# Reshaping a nanobody interface on a VOC domain protein

The starting design is a 126-residue nanobody, modelled with its CDR3 loop lying across the strands of a VOC domain-containing protein from Chloroflexota.

Target: MPVLGISYVAVWSKNLAANRHVFANVLELPISYEDENIVVFETDGAQLVLQRATGADEHLDGTIQFGFHVTELEEVTRALIEAGQTIELDREELGMKQRVTVLRLSSGQSVEFIGE

Starting nanobody: QVQLVESGGGLVQAGGSLRLSCAASGRTSSLKIMGWFRQAQGKEREFVATIRLDDGSTYYTNSVKGRFTISRDDATNTVYLQMNSLKPEDTAIYYCAASRRNRPFLGYFPENMLYWGQGTQVTVSS

Here is the predicted structure of the unmutated complex.
Amino acid sequence: MPVLGISYVAVWSKNLAANRHVFANVLELPISYEDENIVVFETDGAQLVLQRATGADEHLDGTIQFGFHVTELEEVTRALIEAGQTIELDREELGMKQRVTVLRLSSGQSVEFIGE
Amino acid sequence: QVQLVESGGGLVQAGGSLRLSCAASGRTSSLKIMGWFRQAQGKEREFVATIRLDDGSTYYTNSVKGRFTISRDDATNTVYLQMNSLKPEDTAIYYCAASRRNRPFLGYFPENMLYWGQGTQVTVSS
């Protein structure tokens, strides 16, 4: 059985500074990267990403994107295909023996599965 | 698949300029983002600049803002990095990268890019 854990959660926000304050200053999550458009927090086993929703992406404000680490991407991808799910990217290589499958949910959201 | 070929690197004096080019070929119509990353000796590969291919929005790491400009030619699927006011700290191998993912801000991180070029050396002498 493949191991499925959250790899990251990305939250789109017009007001990055206010959200940064909550996670960086109130909750004291460590920052691994930041600039005016993005803040990346490290948590145990997963990244929390705050991403500025500006310009063409303003409509994404308040939405999330997320992905999973998997141990057997072949098994996960085949199970999704056999279940009749829409695959947006099919076992595309990322390098370093990592690949990604992108599932498109019927709600329109994309969910990533990353592994070997 | 997609192949990316960089050109335009070289040796330049501080304060000088270089223009890098990245030509994309193959299945390029599905690409959503292209950009530039760089790796100085002994350091991790870092984000420099990206451009969204659907609306032309551009993003830059802070250390290059005002000096570097990313642009593209829609007709040829070629992306350029104009590098002005170069500093010795800009010395690195510059890599072109691209992705078909529909969340372009996740392209700030090398691990999220699907396709990579071979890299082109830029050396800025004092």

Numbering runs sequentially along each chain and follows no antibody scheme. Every structure and every effect on binding described here comes from computational prediction, with nothing measured.

In CDR3, Y108 and F109 rest against target Y33, with Y108 also reaching target I38 and F109 target V40. Binder R100 and R101 both lie against target L89 and form salt bridges with target E92 and E112, respectively. Outside CDR3, binder R52 in CDR2 pairs with target D57, and framework K65 with target E36.

Each candidate applies one or more swaps to the running best, initially this design, and is compared with it.

## 1. R52N

With R52N in CDR2, the nanobody is predicted to bind worse. The arginine forms a salt bridge with D57 in a target loop, whereas asparagine is shorter and uncharged. The candidate has no reliable modelled pose, so the lost charge pair is a likely explanation that cannot be inspected directly.

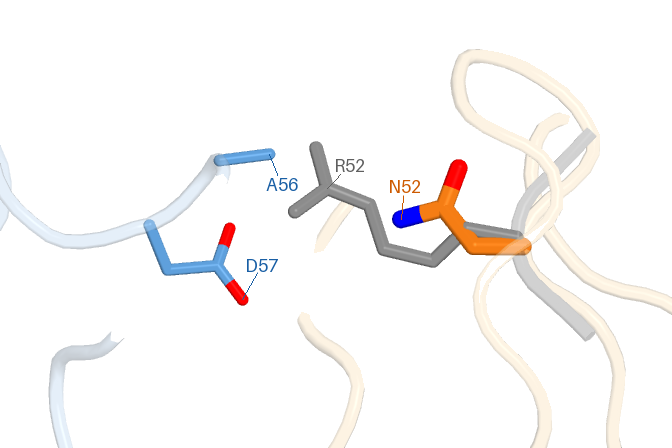
R52N beside target A56 and D57, with the old side chain in gray, the new one in orange and target residues in blue. Each close-up shows one of several predicted models, with close polar atoms joined by dashes; the discussion ignores those that don't recur across predictions.

## 2. F105L/F109N/M113A

The CDR3 combination F105L/F109N/M113A ranks lower. In the running best, F105 hydrogen-bonds through the backbone to target Q51, F109 covers target Y33 and V40, and M113 only grazes target L94. The swaps remove two aromatic rings and put a polar amide where a hydrophobic contact was. That may be costly, but the complex is too uncertain to assign blame.

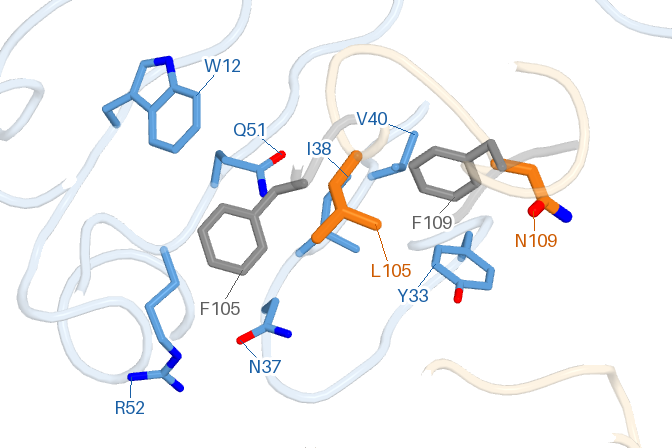
F105L and F109N, with target Y33, I38, V40 and Q51 among the residues drawn.

## 3. N102S/R103F/Y108W

N102S/R103F/Y108W is predicted to be deleterious. Before the swaps, binder N102 brushes target E88, R103 lies against target Q65, and Y108 sits on target Y33 and I38. Phenylalanine removes a charge and tryptophan needs more room, but the model cannot place this candidate with confidence, leaving their separate effects unknown.

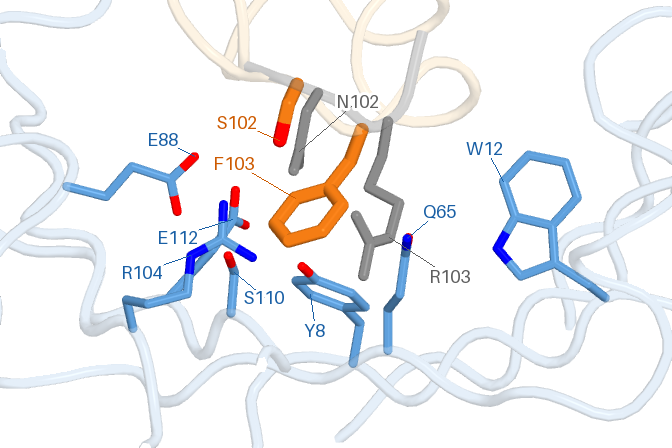
R103F and N102S amid target residues including Q65, E88 and E112.

## 4. Y108P/F109P/Y115F

The candidate carrying Y108P/F109P/Y115F is predicted to bind worse. Two consecutive prolines replace the rings that cover target Y33, I38 and V40, and they also restrict the CDR3 backbone. Y115F removes the hydroxyl that probably makes this residue's hydrogen bond to target E92. Any of these could explain why no dependable pose emerges.

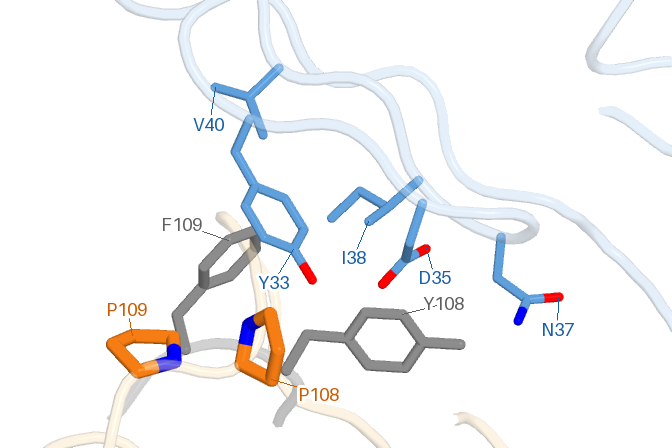
Y108P and F109P near target Y33, D35, I38 and V40.

## 5. F105Y/F109L/Y115L

F105Y/F109L/Y115L ranks below the running best. Binder position 105, next to target Q51, gains a hydroxyl. Position 109 stays hydrophobic but loses its ring against target Y33 and V40, and leucine at 115 has no side-chain group to hydrogen-bond with target E92. The placement is again uncertain, and no single swap can be held responsible.

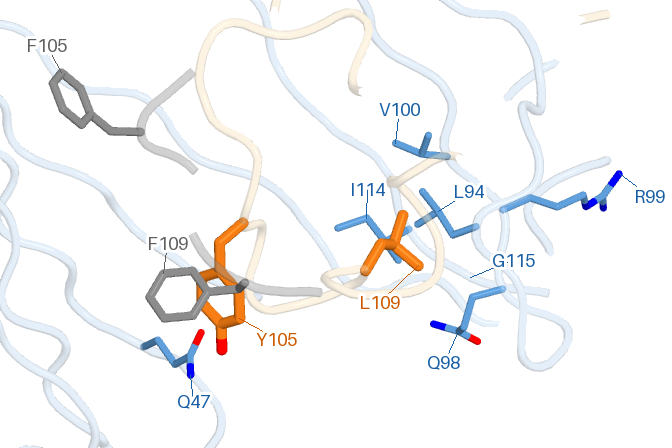
F105Y and F109L, with the variant laid onto the earlier design's pose and target Q47, L94, V100 and I114 among the residues drawn.

## 6. R101Y

R101Y, in CDR3, is predicted to bind far better. The arginine touches target L89 and forms a salt bridge with target E112. The tyrosine keeps both partners, now hydrogen-bonding to E112, and also packs against target L94, V100 and V102. This patch is largely hydrophobic with one carboxylate, so a ring tipped with a hydroxyl plausibly suits both parts of it.

Other contacts shift too. Binder R100 leaves target L89 and adds a salt bridge to target E93, binder R103 moves from target Q65 to L94, and framework N62 gains a hydrogen bond to the backbone of target E36. This candidate becomes the running best.

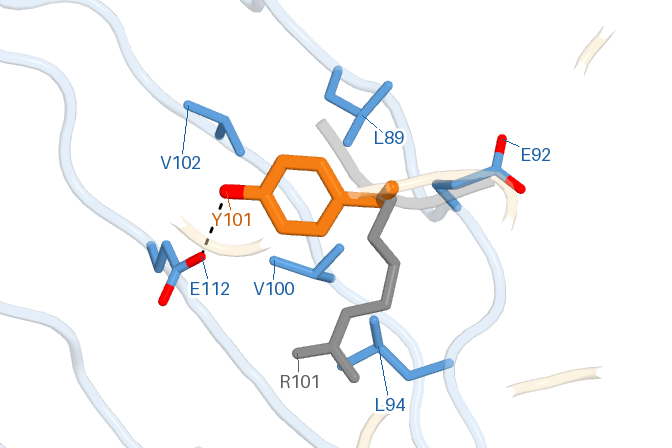
R101Y among target L89, E92, L94, V100, V102 and E112, with the old binder laid onto the new pose.

## 7. R100Y

R100Y ranks far lower. Binder R100 lies along target E92 and forms salt bridges with both E92 and E93. Tyrosine offers bulk and a hydroxyl but no positive charge, which these adjacent glutamates appear to call for. The model finds no convincing arrangement for the candidate.

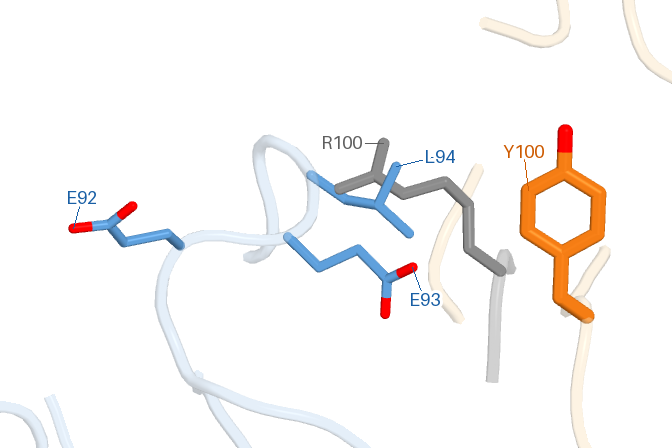
R100Y beside target E92, E93 and L94.

## 8. R100Q

R100Q is predicted to be strongly deleterious. Glutamine is flexible and can donate hydrogen bonds, but it cannot reproduce the salt bridges to target E92 and E93. Although the pose is unresolved, the result suggests that polarity alone is insufficient here.

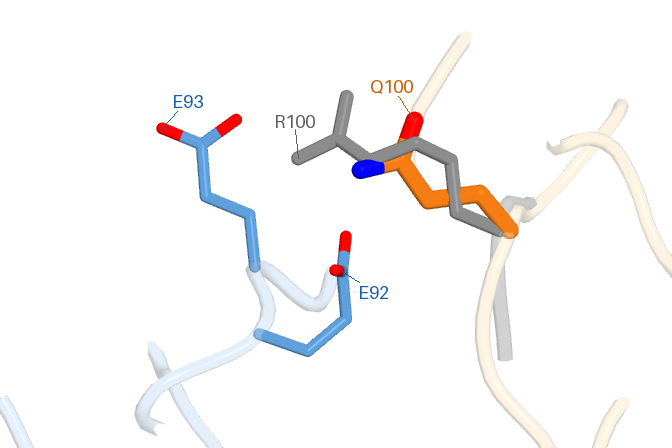
R100Q near target E92 and E93, with the variant laid onto the earlier design's pose.

## 9. E111S

With E111S in CDR3, the design is predicted to bind worse. The glutamate packs against target M96, while the smaller serine only skims target L94, G95 and M96. Binder R103 also loses its contact with target L94. The glutamate's value may lie in its reach, since even a charged side chain can pack through its methylene groups.

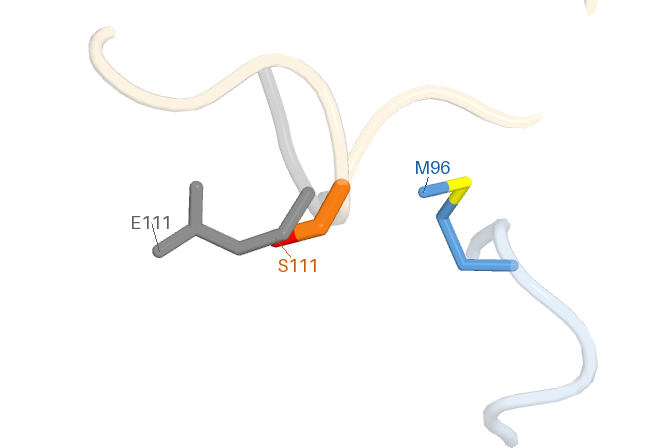
E111S next to target M96.

## 10. R100T/Y101S/L114Y

R100T/Y101S/L114Y ranks far lower. Threonine removes the charge facing target E92 and E93, serine removes the ring from the patch around target V100, and tyrosine enlarges a residue that rests on target E93 and L94. No trustworthy pose results. The other swaps at binder position 100 suggest that R100T could be enough, so little can be concluded about L114Y.

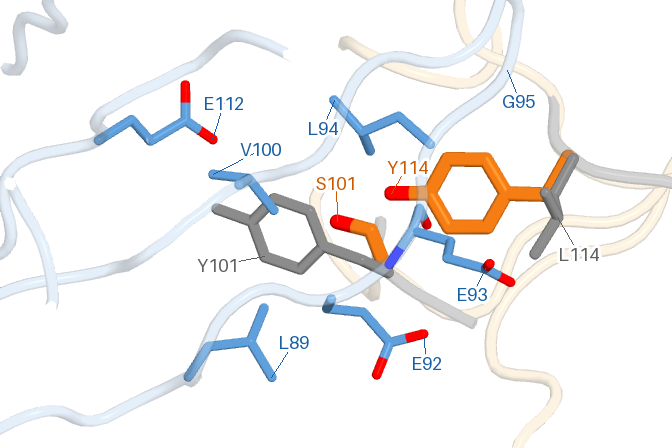
Y101S and L114Y, with the variant laid onto the earlier design's pose near target L89, E93, L94, V100 and E112.

## 11. Y101E

Y101E is predicted to bind far worse. It takes the ring away from target L89, L94, V100 and V102 and would bring a negative charge near target E112. Lost packing and charge repulsion are both reasonable inferences, though the model leaves the candidate's position in doubt.

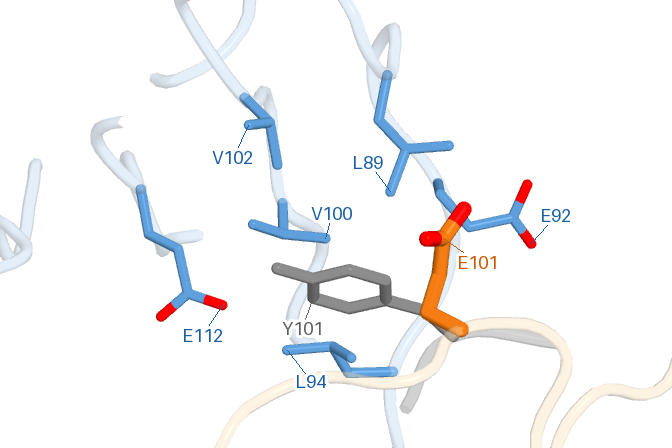
Y101E, with the variant laid onto the earlier design's pose among target L89, L94, V100, V102 and E112.

## 12. Y108R

The CDR3 swap Y108R ranks higher. In the running best, the tyrosine packs only against target I38. Arginine lies across both target Y33 and I38 and ends in a salt bridge with target D35. Its long stem and charged tip seem to match a hydrophobic surface with an acidic edge. Although binder Y101 loses contact with target L94, this candidate becomes the running best, carrying R101Y/Y108R.

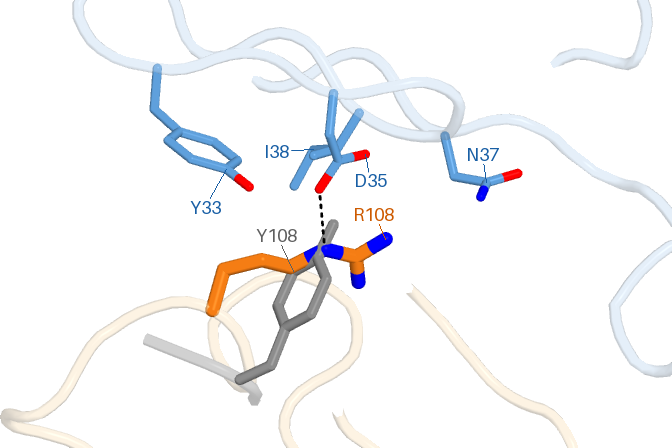
Y108R beside target Y33, D35, N37 and I38.

## 13. D54S

D54S, in CDR2, is predicted to be neutral. Neither aspartate nor serine makes a persistent contact with the target here, which fits the lack of an appreciable effect. The running best keeps D54.

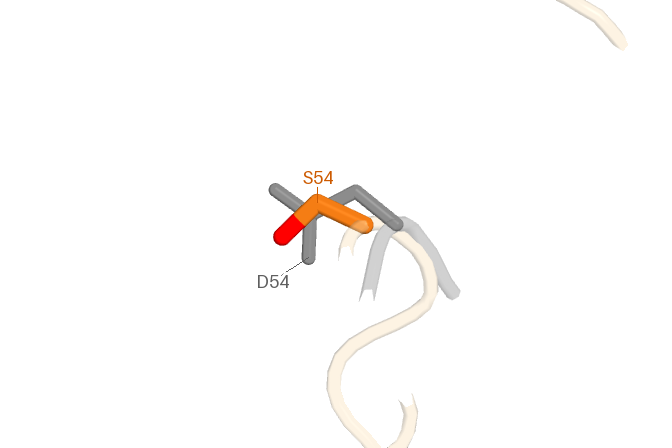
D54S, with no target residue close enough to be drawn.

## 14. R100Q

Applied to the design that now includes R108, R100Q again ranks far lower. This time the contacts can be read: glutamine makes a hydrogen bond to target E92, but the salt bridges to E92 and E93 are gone. Binder R103 also loses its packing against target I114. A neutral hydrogen bond appears to be a poor substitute for the charge pairing.

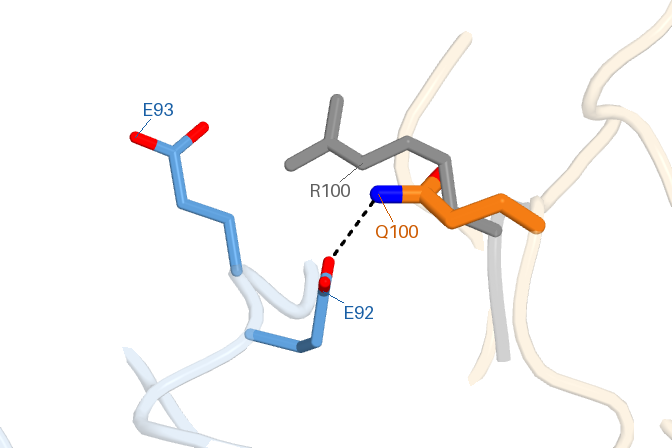
R100Q facing target E92 and E93.

## 15. R103N/P104D/N112G

R103N/P104D/N112G, all in CDR3, is predicted to be beneficial. Binder R103 packs on target L94 and I114 and pairs with target E112; the asparagine instead hydrogen-bonds to target Y8 and E112. P104D trades a contact with target Q65 for a negative charge close to target D57, normally an unfavorable arrangement. N112G gives up a faint contact with target G95.

Elsewhere, binder Y101 regains target L94 and binder F105 gains target V40. Removing a proline and adding a glycine may let the loop settle differently, but no swap is isolated, and D104 may simply be tolerated. All three enter the running best.

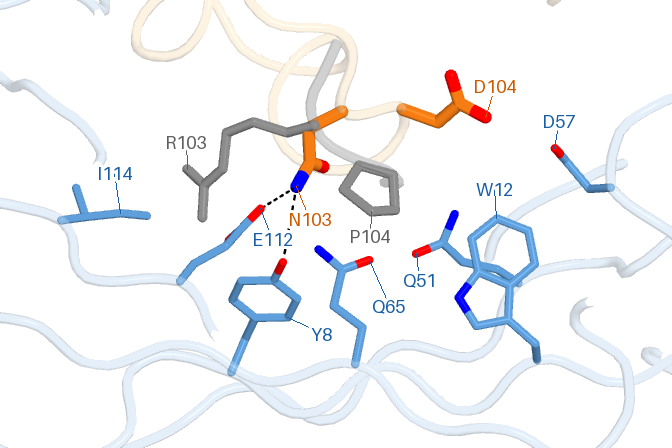
R103N and P104D, with target Y8, D57, Q65, E112 and I114 among the residues drawn.

## 16. R52D

With R52D, the nanobody is predicted to bind far worse. The swap reverses the charge facing target D57, which already has binder D104 nearby, and the model no longer settles on a pose. Together with R52N, this suggests that the CDR2 salt bridge is an important anchor.

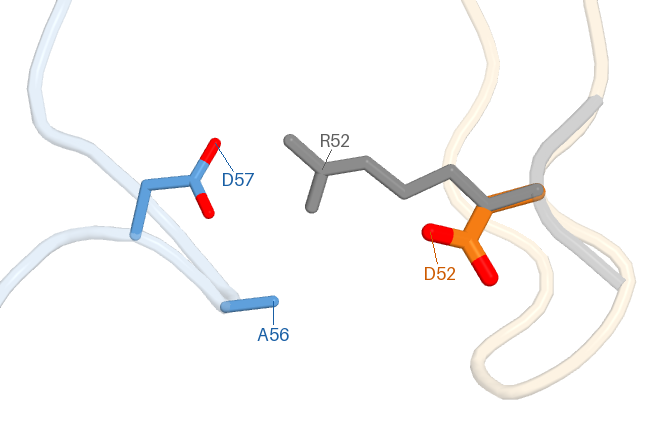
R52D near target A56 and D57, with the variant laid onto the earlier design's pose.

## 17. R100L/F105Y/L106T

R100L/F105Y/L106T ranks far lower. Leucine at 100 still packs against target E92 but forms neither salt bridge. Tyrosine at 105 keeps the phenylalanine's contacts with target Y8, I38, V40 and V49, and adds packing and a hydrogen bond with target Q47. L106T removes slight contacts with target L94, E112 and I114.

Hydrogen bonds from binder T61 to target Y33 and from binder N103 to target Y8 also disappear. Given the earlier results, losing R100 is the likeliest cause, and the effect of F105Y alone remains unknown.

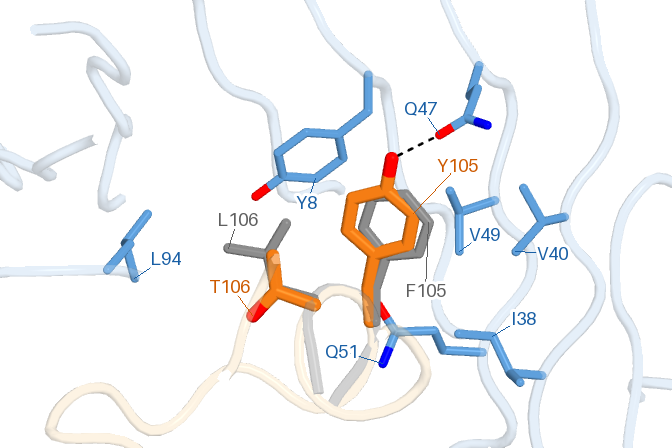
F105Y and L106T among target Y8, I38, V40, Q47, V49 and L94.

## The resulting design

The overall best is candidate 15, which carries R101Y/R103N/P104D/Y108R/N112G. It is predicted to bind far better than the starting nanobody, and its interface is modelled with confidence.

Final nanobody: QVQLVESGGGLVQAGGSLRLSCAASGRTSSLKIMGWFRQAQGKEREFVATIRLDDGSTYYTNSVKGRFTISRDDATNTVYLQMNSLKPEDTAIYYCAASRYNNDFLGRFPEGMLYWGQGTQVTVSS

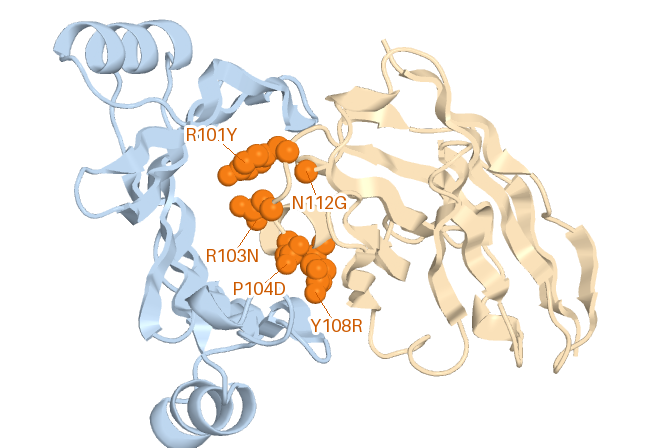
The whole final complex, with the target in pale blue, the binder in pale orange and side chains that differ from the start as orange spheres.

## What this target wants

The predictions favor hydrophobic packing on the target's strands, bordered by positive charges that meet its acidic residues. The clearest support is for tyrosine at binder position 101, covering target L89, L94, V100 and V102 while hydrogen-bonding to E112. Arginine is favored at binder positions 100 (facing target E92 and E93), 52 (facing D57) and 108 (crossing Y33 and I38 to reach D35). At binder position 111, glutamate is preferred to serine against target M96.

Other features appear in the best model without having been tested singly. Binder F105 covers target Y8, I38, V40 and V49, binder F109 rests on target Y33, and binder L114 on target E93 and L94. Binder N103 hydrogen-bonds to target Y8 and E112. Binder Y59, T61, N62 and K65 hold the target's stretch from Y33 to N37.

The predictions argue against removing the positive charge at binder position 52 or 100, or placing an acid at 52 or 101. Every candidate that replaces F105 or F109 also ranks lower, though always alongside other swaps, so keeping those rings is the cautious choice.